# Designing a minibinder against AdhR

AdhR is a helix-turn-helix transcriptional regulator from Bacillales. The site considered here is mostly helical, with exposed tyrosines flanked by positively charged side chains.

Target sequence: MSLSIKEASEQVGLSAYTIRYYESVGLIPFLLRDENNNRVFDEEALHWLDLLVCLRRTGMPLAKQKQIVELTKKGNYTVKDRIDVLKEHRKELEKKQQELDLAFQKIEAKLACYEDMTQ

Starting binder, 94 residues: MNKSERDKEILKMYKNLGKGLSAFWKKNYPKLYKKYEGEEGIGIVQSVIIDVLQEEEVDEDADVTKDDIKELEKMLMKKVKKKFKAKMKELAKQ

Co-folded model of the target and the binder:
């Protein structure tokens, strides 16, 4: 299964200009081209784009995303280094989850307070 | 224009956006520019460009002219500078 840039854009929720920009700044390793020089997105490229969307949405700096790409290009020797980068990001996600949990607690308490005031 | 020529003009537009935003940063926020030098700073510039590209519903029509891409570049440059000002305000709080 392989997709055009338009189909990939629809599937991952990135504009075609965004995908082209990702490629131009080195964020998409090993992107295939067909005989007419059209971009071809196989399952690996699509999974990669999904990962980038997630990392960006959750606040990983672009420089760190590029670091993972460069490590991936070097081959299997770097798998442990790639794991370390992702583990660091996981720690940041855990901090954000805790902050969100506390925020929900505060909002629920305030809503309960204001609801009492309306009675 | 054909696909190859369009791709070249789009790549040129991307370069111009990056250079233009970096120059804007250096001129208007020199202390923050110095603080975020290197790959971190490049990543910040590129991240703002990505945000704008993602927000714009730009039609990728094969009939796009050089002048159309130049007009797109002007519009995008205005938007990246606006969003970048908000980013600088955020970074200044740190």
């Amino acid at each position: 299964m392989s997709l055009s840039i338009k189909e990939a854009s629809e599937q991952v929720g990135l504009s075609a200009y965004t995908i082209r920009y990702y490629e131009s700044v080195g964020l998409i390793p090993f992107l295939l081209r067909d005989e007419n020089n059209n971009r071809v997105f196989d399952e690996e490229a699509l999974h990669w784009l999904d990962l980038l969307v997630c990392l960006r949405r959750t606040g990983m700096p672009l420089a760190k995303q590029k670091q993972i790409v460069e490590l991936t290009k070097k081959g299997n020797y770097t798998v442990k280094d790639r794991i370390d980068v992702l583990k660091e990001h996981r720690k940041e996600l855990e901090k954000k989850q805790q902050e969100l949990d506390l925020a929900f607690q505060k909002i629920e308490a305030k809503l309960a307070c204001y609801e009492d005031m309306t009675q | 224009m054909n696909k190859s020529e369009r791709d070249k003009e789009i790549l040129k537009m991307y370069k111009n956006l990056g250079k233009g935003l970096s120059a804007f940063w250096k001129k208007n926020y020199p202390k923050l520019y110095k603080k975020y030098e290197g790959e971190e700073g490049i990543g910040i510039v590129q991240s703002v460009i990505i945000d704008v590209l993602q927000e714009e519903e730009v039609d990728e029509d094969a009939d796009v002219t050089k002048d159309d891409i130049k007009e797109l570049e002007k519009m995008l440059m205005k938007k990246v500078k606006k969003k970048f000002k908000a980013k600088m305000k955020e970074l200044a709080k740190q």

All structures and outcomes here are computed, not measured.

The binder meets the target through helices 1, 3 and 4 and the loop after helix 3. Each candidate is compared with the baseline, the best design so far, and only a candidate that improves on it passes its substitutions on.

## Ile42Thr and Glu71Lys

Is the Ile42Thr, Glu71Lys candidate predicted to bind more strongly than the starting design?

Prediction: Yes, more strongly, and both substitutions carry forward. Binder position 42, in helix 3, only grazes target Lys66 before and after, while position 71, in helix 4, has no lasting contact. The contacts do not explain the gain.

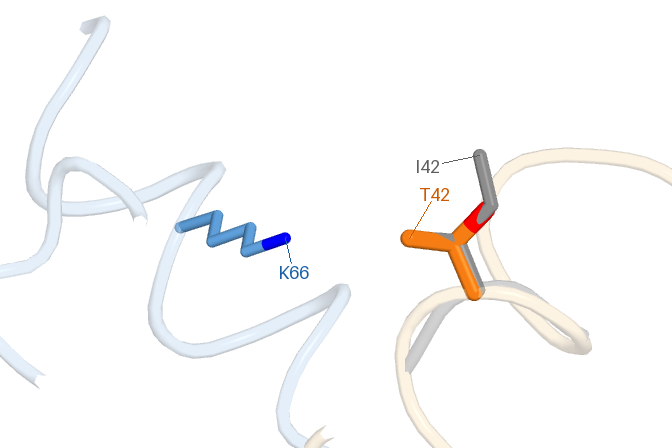
Ile42Thr near target Lys66, with the old side chain gray, the new one orange and the target blue. Dashes in these pictures mark polar contacts in a single prediction; the discussion ignores those that don't recur across predictions.

## Asp7Pro and Ile50Asn

Are Asp7Pro and Ile50Asn together expected to raise or lower affinity?

Prediction: Lower it sharply. The binder's Asp7 (helix 1) forms a salt bridge with target Arg20, and its Ile50 (helix 3) nestles against target Tyr21, Tyr22, Arg56 and Leu62. The candidate cannot be placed reliably on the target. Proline may disrupt the helix and polar asparagine may suit that patch poorly, but their effects cannot be separated.

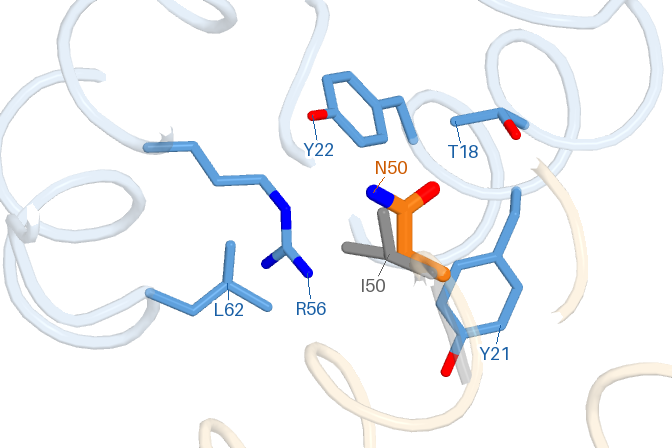
Ile50Asn, laid onto the baseline pose, with target Tyr21, Tyr22, Arg56 and Leu62.

## Asp7Tyr and Ile10Tyr

Would ordering Asp7Tyr with Ile10Tyr be expected to give us a better binder?

Prediction: No, a much worse one. In helix 1, binder position 7 trades its salt bridge to target Arg20 for hydrogen bonding and packing with Arg39. Position 10 still touches target Tyr17, but binder Met13 and Tyr14 stop packing there. Lost charge and added bulk may both contribute.

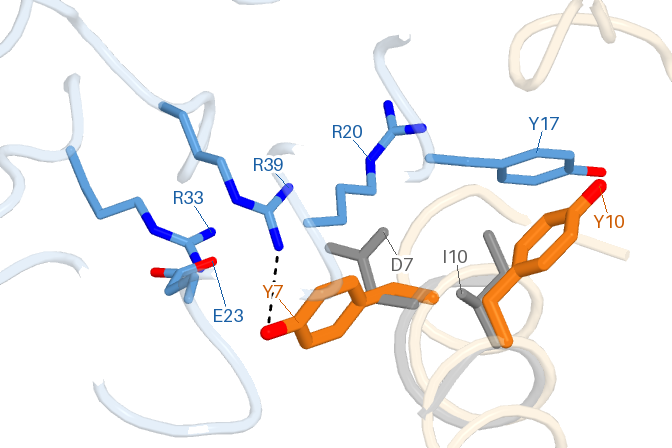
Asp7Tyr and Ile10Tyr with target Tyr17, Arg20, Arg33 and Arg39.

## Glu56Lys and Asp61Ala

What is the predicted binding consequence of Glu56Lys with Asp61Ala?

Prediction: Essentially unaltered binding. Binder loop position 56 has no persistent partner either way. Alanine at 61 removes a salt bridge to target Lys6, suggesting that this pairing is dispensable.

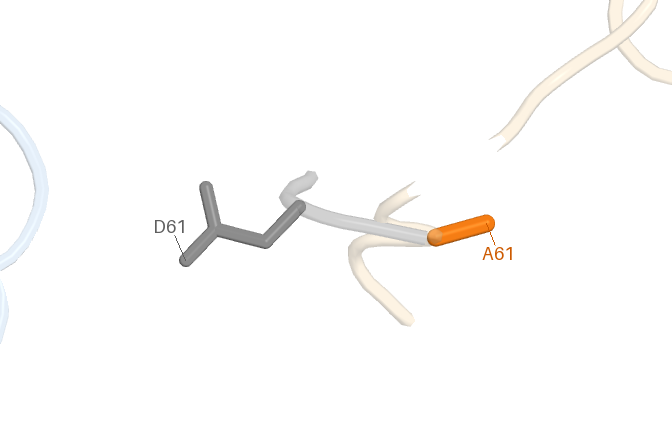
Asp61Ala, with the old binder laid onto the new pose and no target residue near enough to draw.

## Glu39Lys

Is Glu39Lys predicted to improve binding, or is it a liability?

Prediction: Neither; it is neutral. In helix 3, glutamate brushes target Ala63 and Lys66, and lysine brushes only Ala63. Binder Asp7 also loses its salt bridge to target Arg20, without evident cost here.

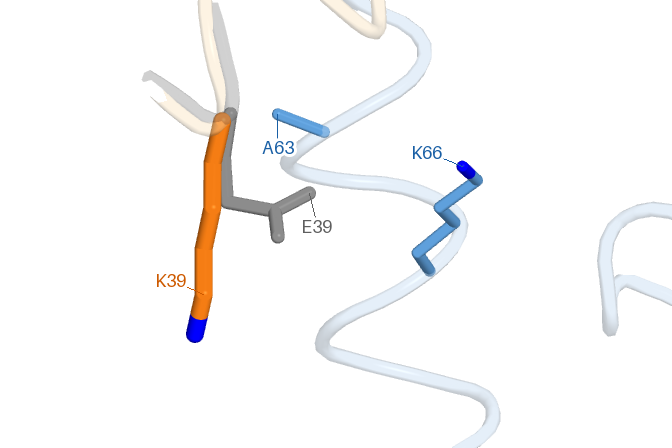
Glu39Lys near target Ala63 and Lys66.

## Arg6Lys and Val58Asp

Is the Arg6Lys, Val58Asp candidate predicted to be a stronger binder than the baseline?

Prediction: Yes, stronger, and both substitutions stay. Binder position 6, in helix 1, remains a positive charge near target Arg20. In the loop, Asp58 keeps valine's contact with target Tyr17, adding Ala16 and a salt bridge to Arg20. Binder Glu56 now packs against that tyrosine, while binder Met13 and Tyr14 cease to. The new charge pair may help, though neither substitution is tested alone.

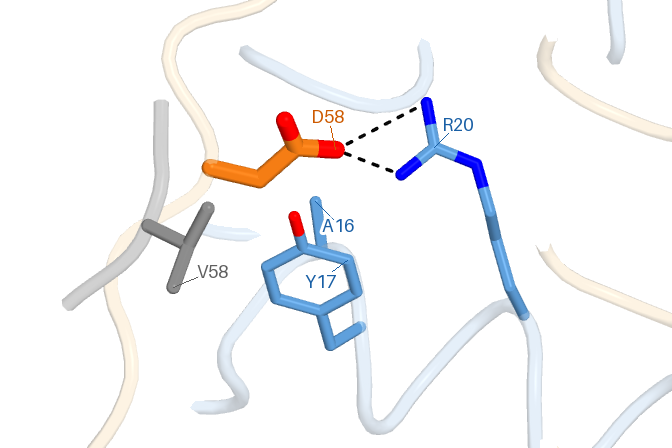
Val58Asp with target Ala16, Tyr17 and Arg20.

## Leu72Phe

Is Leu72Phe expected to enhance or reduce affinity?

Prediction: Neither. Both side chains reach target Tyr17 from helix 4, so leucine apparently suffices. A new hydrogen bond from binder Asp58 to that tyrosine brings no clear benefit.

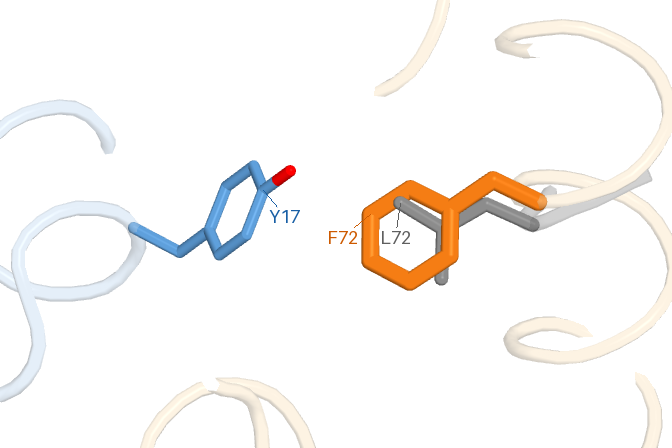
Leu72Phe beside target Tyr17.

## Gln46Phe

If we order Gln46Phe, should we expect a better binder?

Prediction: No, an equivalent one. In helix 3, phenylalanine keeps glutamine's contacts with target Tyr21, Val25 and Leu62 and adds Tyr22 and Leu27, but gives up a hydrogen bond to Lys66. Binder Ile50 also loses target Leu62. Gains and losses may cancel.

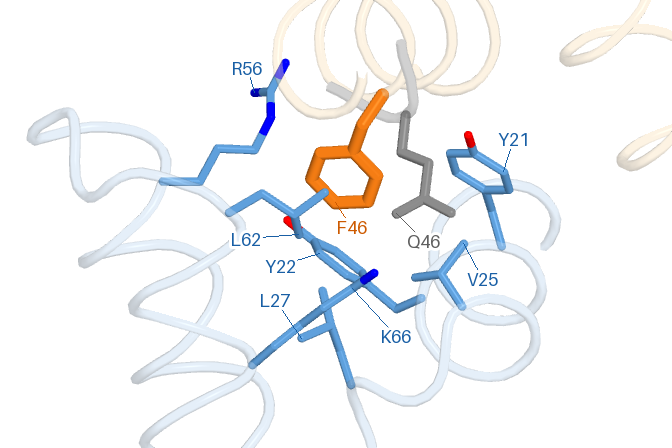
Gln46Phe among target Tyr21, Tyr22, Val25, Leu27, Leu62 and Lys66.

## Tyr14Phe

How would you summarise the predicted effect of Tyr14Phe?

Prediction: Enhanced binding, so Phe14 joins the baseline. This helix 1 ring still lies against target Arg20 and Tyr21, but loses its hydrogen bond to the Tyr17 backbone. Perhaps that bond does not repay the cost of taking the hydroxyl out of water.

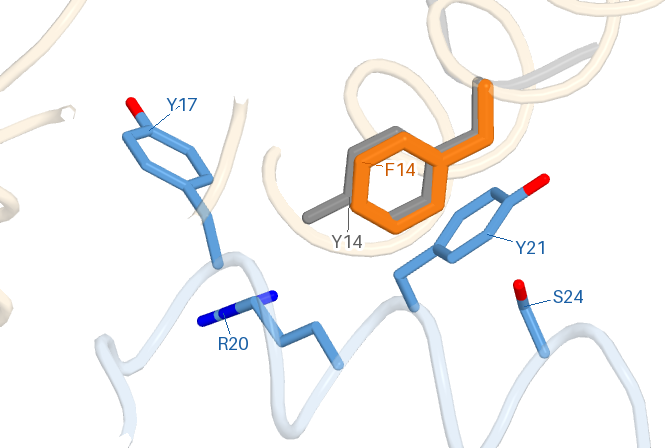
Tyr14Phe with target Tyr17, Arg20, Tyr21 and Ser24.

## Ile10Tyr and Ile50Tyr

Should we expect Ile10Tyr with Ile50Tyr to improve binding or be a liability?

Prediction: A liability. Binder position 10 keeps target Arg20 and adds Tyr17. Position 50 keeps target Tyr22 and Arg56 but exchanges Tyr21 and Leu62 for Leu14 and Thr18. The larger ring may fit isoleucine's space poorly, although either substitution could be responsible.

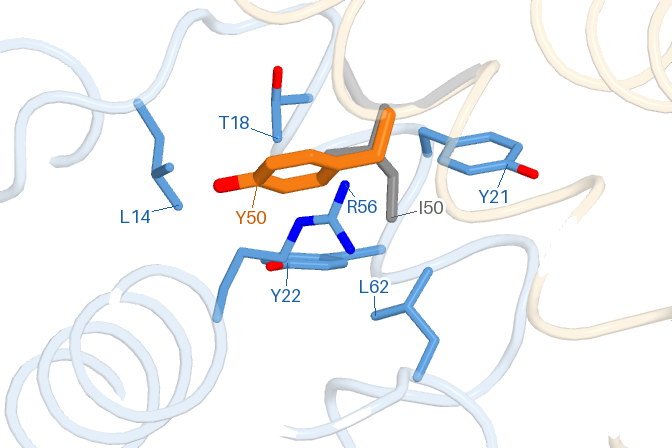
Ile50Tyr among target Leu14, Thr18, Tyr21, Tyr22, Arg56 and Leu62.

## Leu11Met

Is the Leu11Met candidate predicted to bind more strongly than the baseline?

Prediction: No, about equally. Leucine in helix 1 only skims target Ser24, whereas methionine settles against both Ser24 and Arg20. Binder Lys3 meanwhile loses its hydrogen bond to target Asn38, possibly offsetting the extra packing.

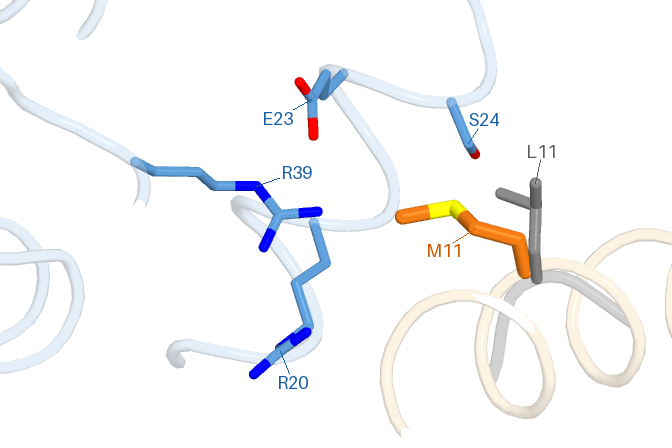
Leu11Met near target Arg20 and Ser24.

## Phe14Val and Glu39Phe

Are Phe14Val and Glu39Phe together expected to enhance or reduce affinity?

Prediction: Reduce it greatly. Binder Val14 retains target Tyr21 but loses Arg20, while position 39 stays peripheral, grazing only target Ala63. Losing the ring at 14 seems the likelier cause, since valine covers less surface and favors helices less, but it is not tested alone.

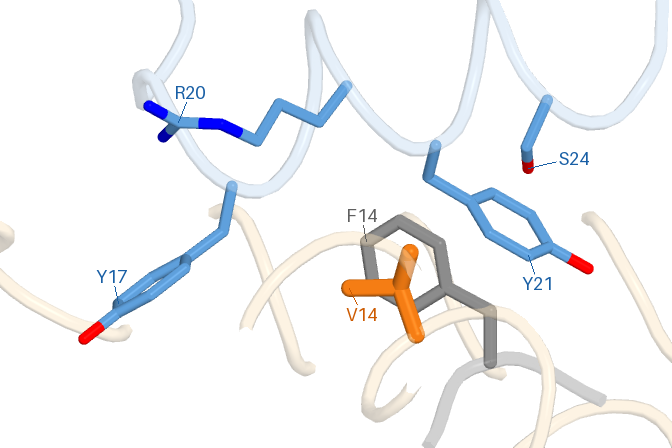
Phe14Val with target Tyr17, Arg20 and Tyr21.

## Glu56Ile

Would ordering Glu56Ile be expected to give us a better binder?

Prediction: No, an equivalent one. Either side chain rests on target Tyr17 from the loop. Binder Met13 and Phe14 now touch that ring too, yet the added coverage appears to offer little.

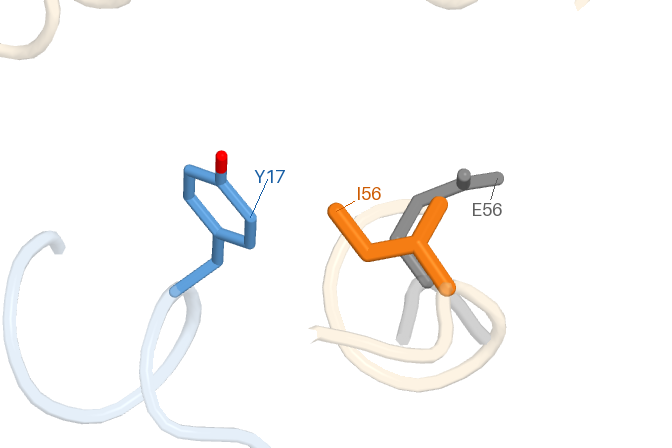
Glu56Ile beside target Tyr17.

## Asp7Tyr

What is the predicted binding consequence of Asp7Tyr alone?

Prediction: Reduced binding. In this baseline, binder Asp7 forms salt bridges with target Arg20, Arg33 and Arg39. Tyrosine offers only packing and a hydrogen bond with Arg39, and binder Lys3 and Ile10 lose their contacts too. A compact negative charge seems to suit this arginine cluster better.

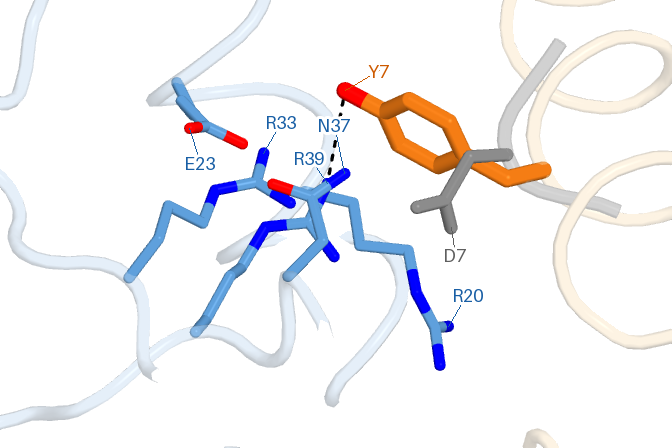
Asp7Tyr with target Arg20, Arg33 and Arg39.

## Glu39Met

Is Glu39Met a predicted improvement or a liability?

Prediction: Neither; it is neutral. Methionine keeps glutamate's faint contact with target Ala63 and drops the one with Lys66. As with lysine earlier, this binder position seems too marginal to matter much.

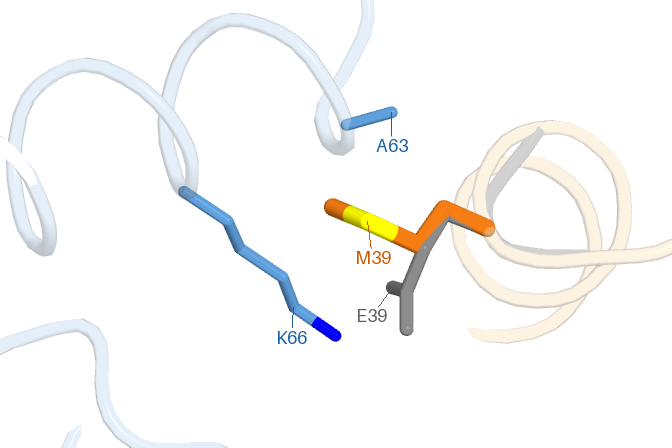
Glu39Met near target Ala63 and Lys66.

## Glu40Met and Asp51Gln

Is the Glu40Met, Asp51Gln candidate predicted to be a stronger binder?

Prediction: No, weaker. Both helix 3 positions lose touch with the target. Binder Glu40 gives up only a glancing contact with target Ala63, whereas binder Asp51 gives up a salt bridge to target Arg56, the more plausible, though unproven, cause.

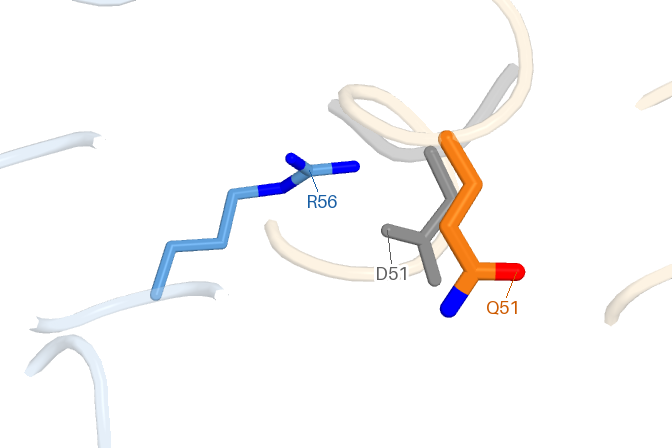
Asp51Gln near target Arg56.

## Ile49Val and Asp58Leu

Are Ile49Val and Asp58Leu together expected to raise or lower affinity?

Prediction: Neither. Binder position 49, in helix 3, still meets target Tyr21, and position 58 keeps target Tyr17 while losing Ala16. Binder Asp58 no longer pairs with target Arg20 in this baseline, which may explain why its charge seems expendable.

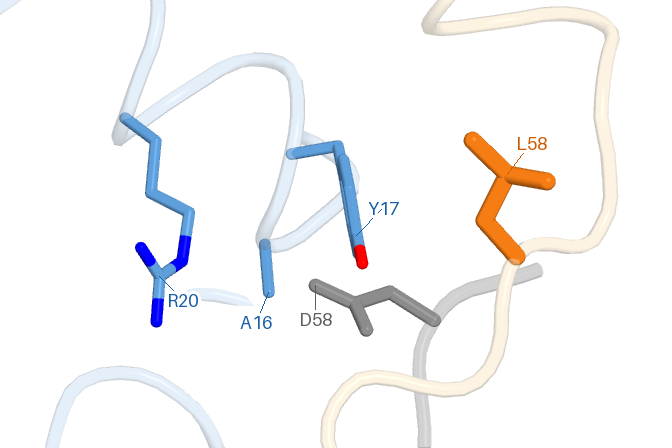
Asp58Leu with target Ala16, Tyr17 and Arg20.

## Ile50Leu

If we order Ile50Leu, should we expect a better binder?

Prediction: No, an equivalent one. Leucine preserves the contacts with target Tyr21, Tyr22, Arg56 and Leu62, suggesting that size and hydrophobicity matter more here than branching.

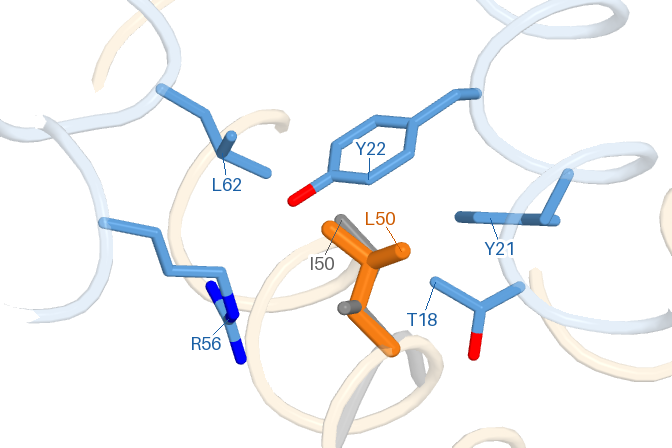
Ile50Leu among target Tyr21, Tyr22, Arg56 and Leu62.

## What AdhR wants from a binder

The best design carries Arg6Lys, Tyr14Phe, Ile42Thr, Val58Asp and Glu71Lys. It is predicted to bind far better than the start, with a confidently modelled interface.

Final sequence: MNKSEKDKEILKMFKNLGKGLSAFWKKNYPKLYKKYEGEEGTGIVQSVIIDVLQEEEDDEDADVTKDDIKKLEKMLMKKVKKKFKAKMKELAKQ

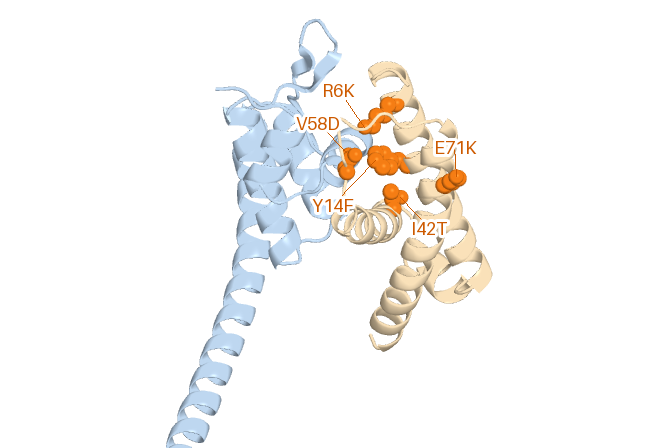
The final complex, with the target pale blue, the binder pale orange and side chains that differ from the start as orange spheres.

The predictions favor a hydrophobic center around target Tyr21, with phenylalanine at binder position 14 and isoleucine or leucine at 50, supported by binder positions 46, 49 and 53. Binder Leu53 and Gln54, never varied, supply hydrogen bonds to target Gly13, Ser15 and Thr18, while the loop and helix 4 cover target Tyr17.

Around this center, they favor acidic partners for the target's arginines: binder Asp7 for Arg20, Arg33 and Arg39, and probably binder Asp51 for Arg56. Binder Glu60, untested, also pairs with target Arg20. Binder positions 11, 46, 56 and 72 accept other hydrophobic side chains without predicted gain.

The predictions argue against tyrosine at binder position 7 and, on evidence from paired substitutions only, against proline at 7, tyrosine at 10, valine at 14, asparagine or tyrosine at 50, and glutamine at 51.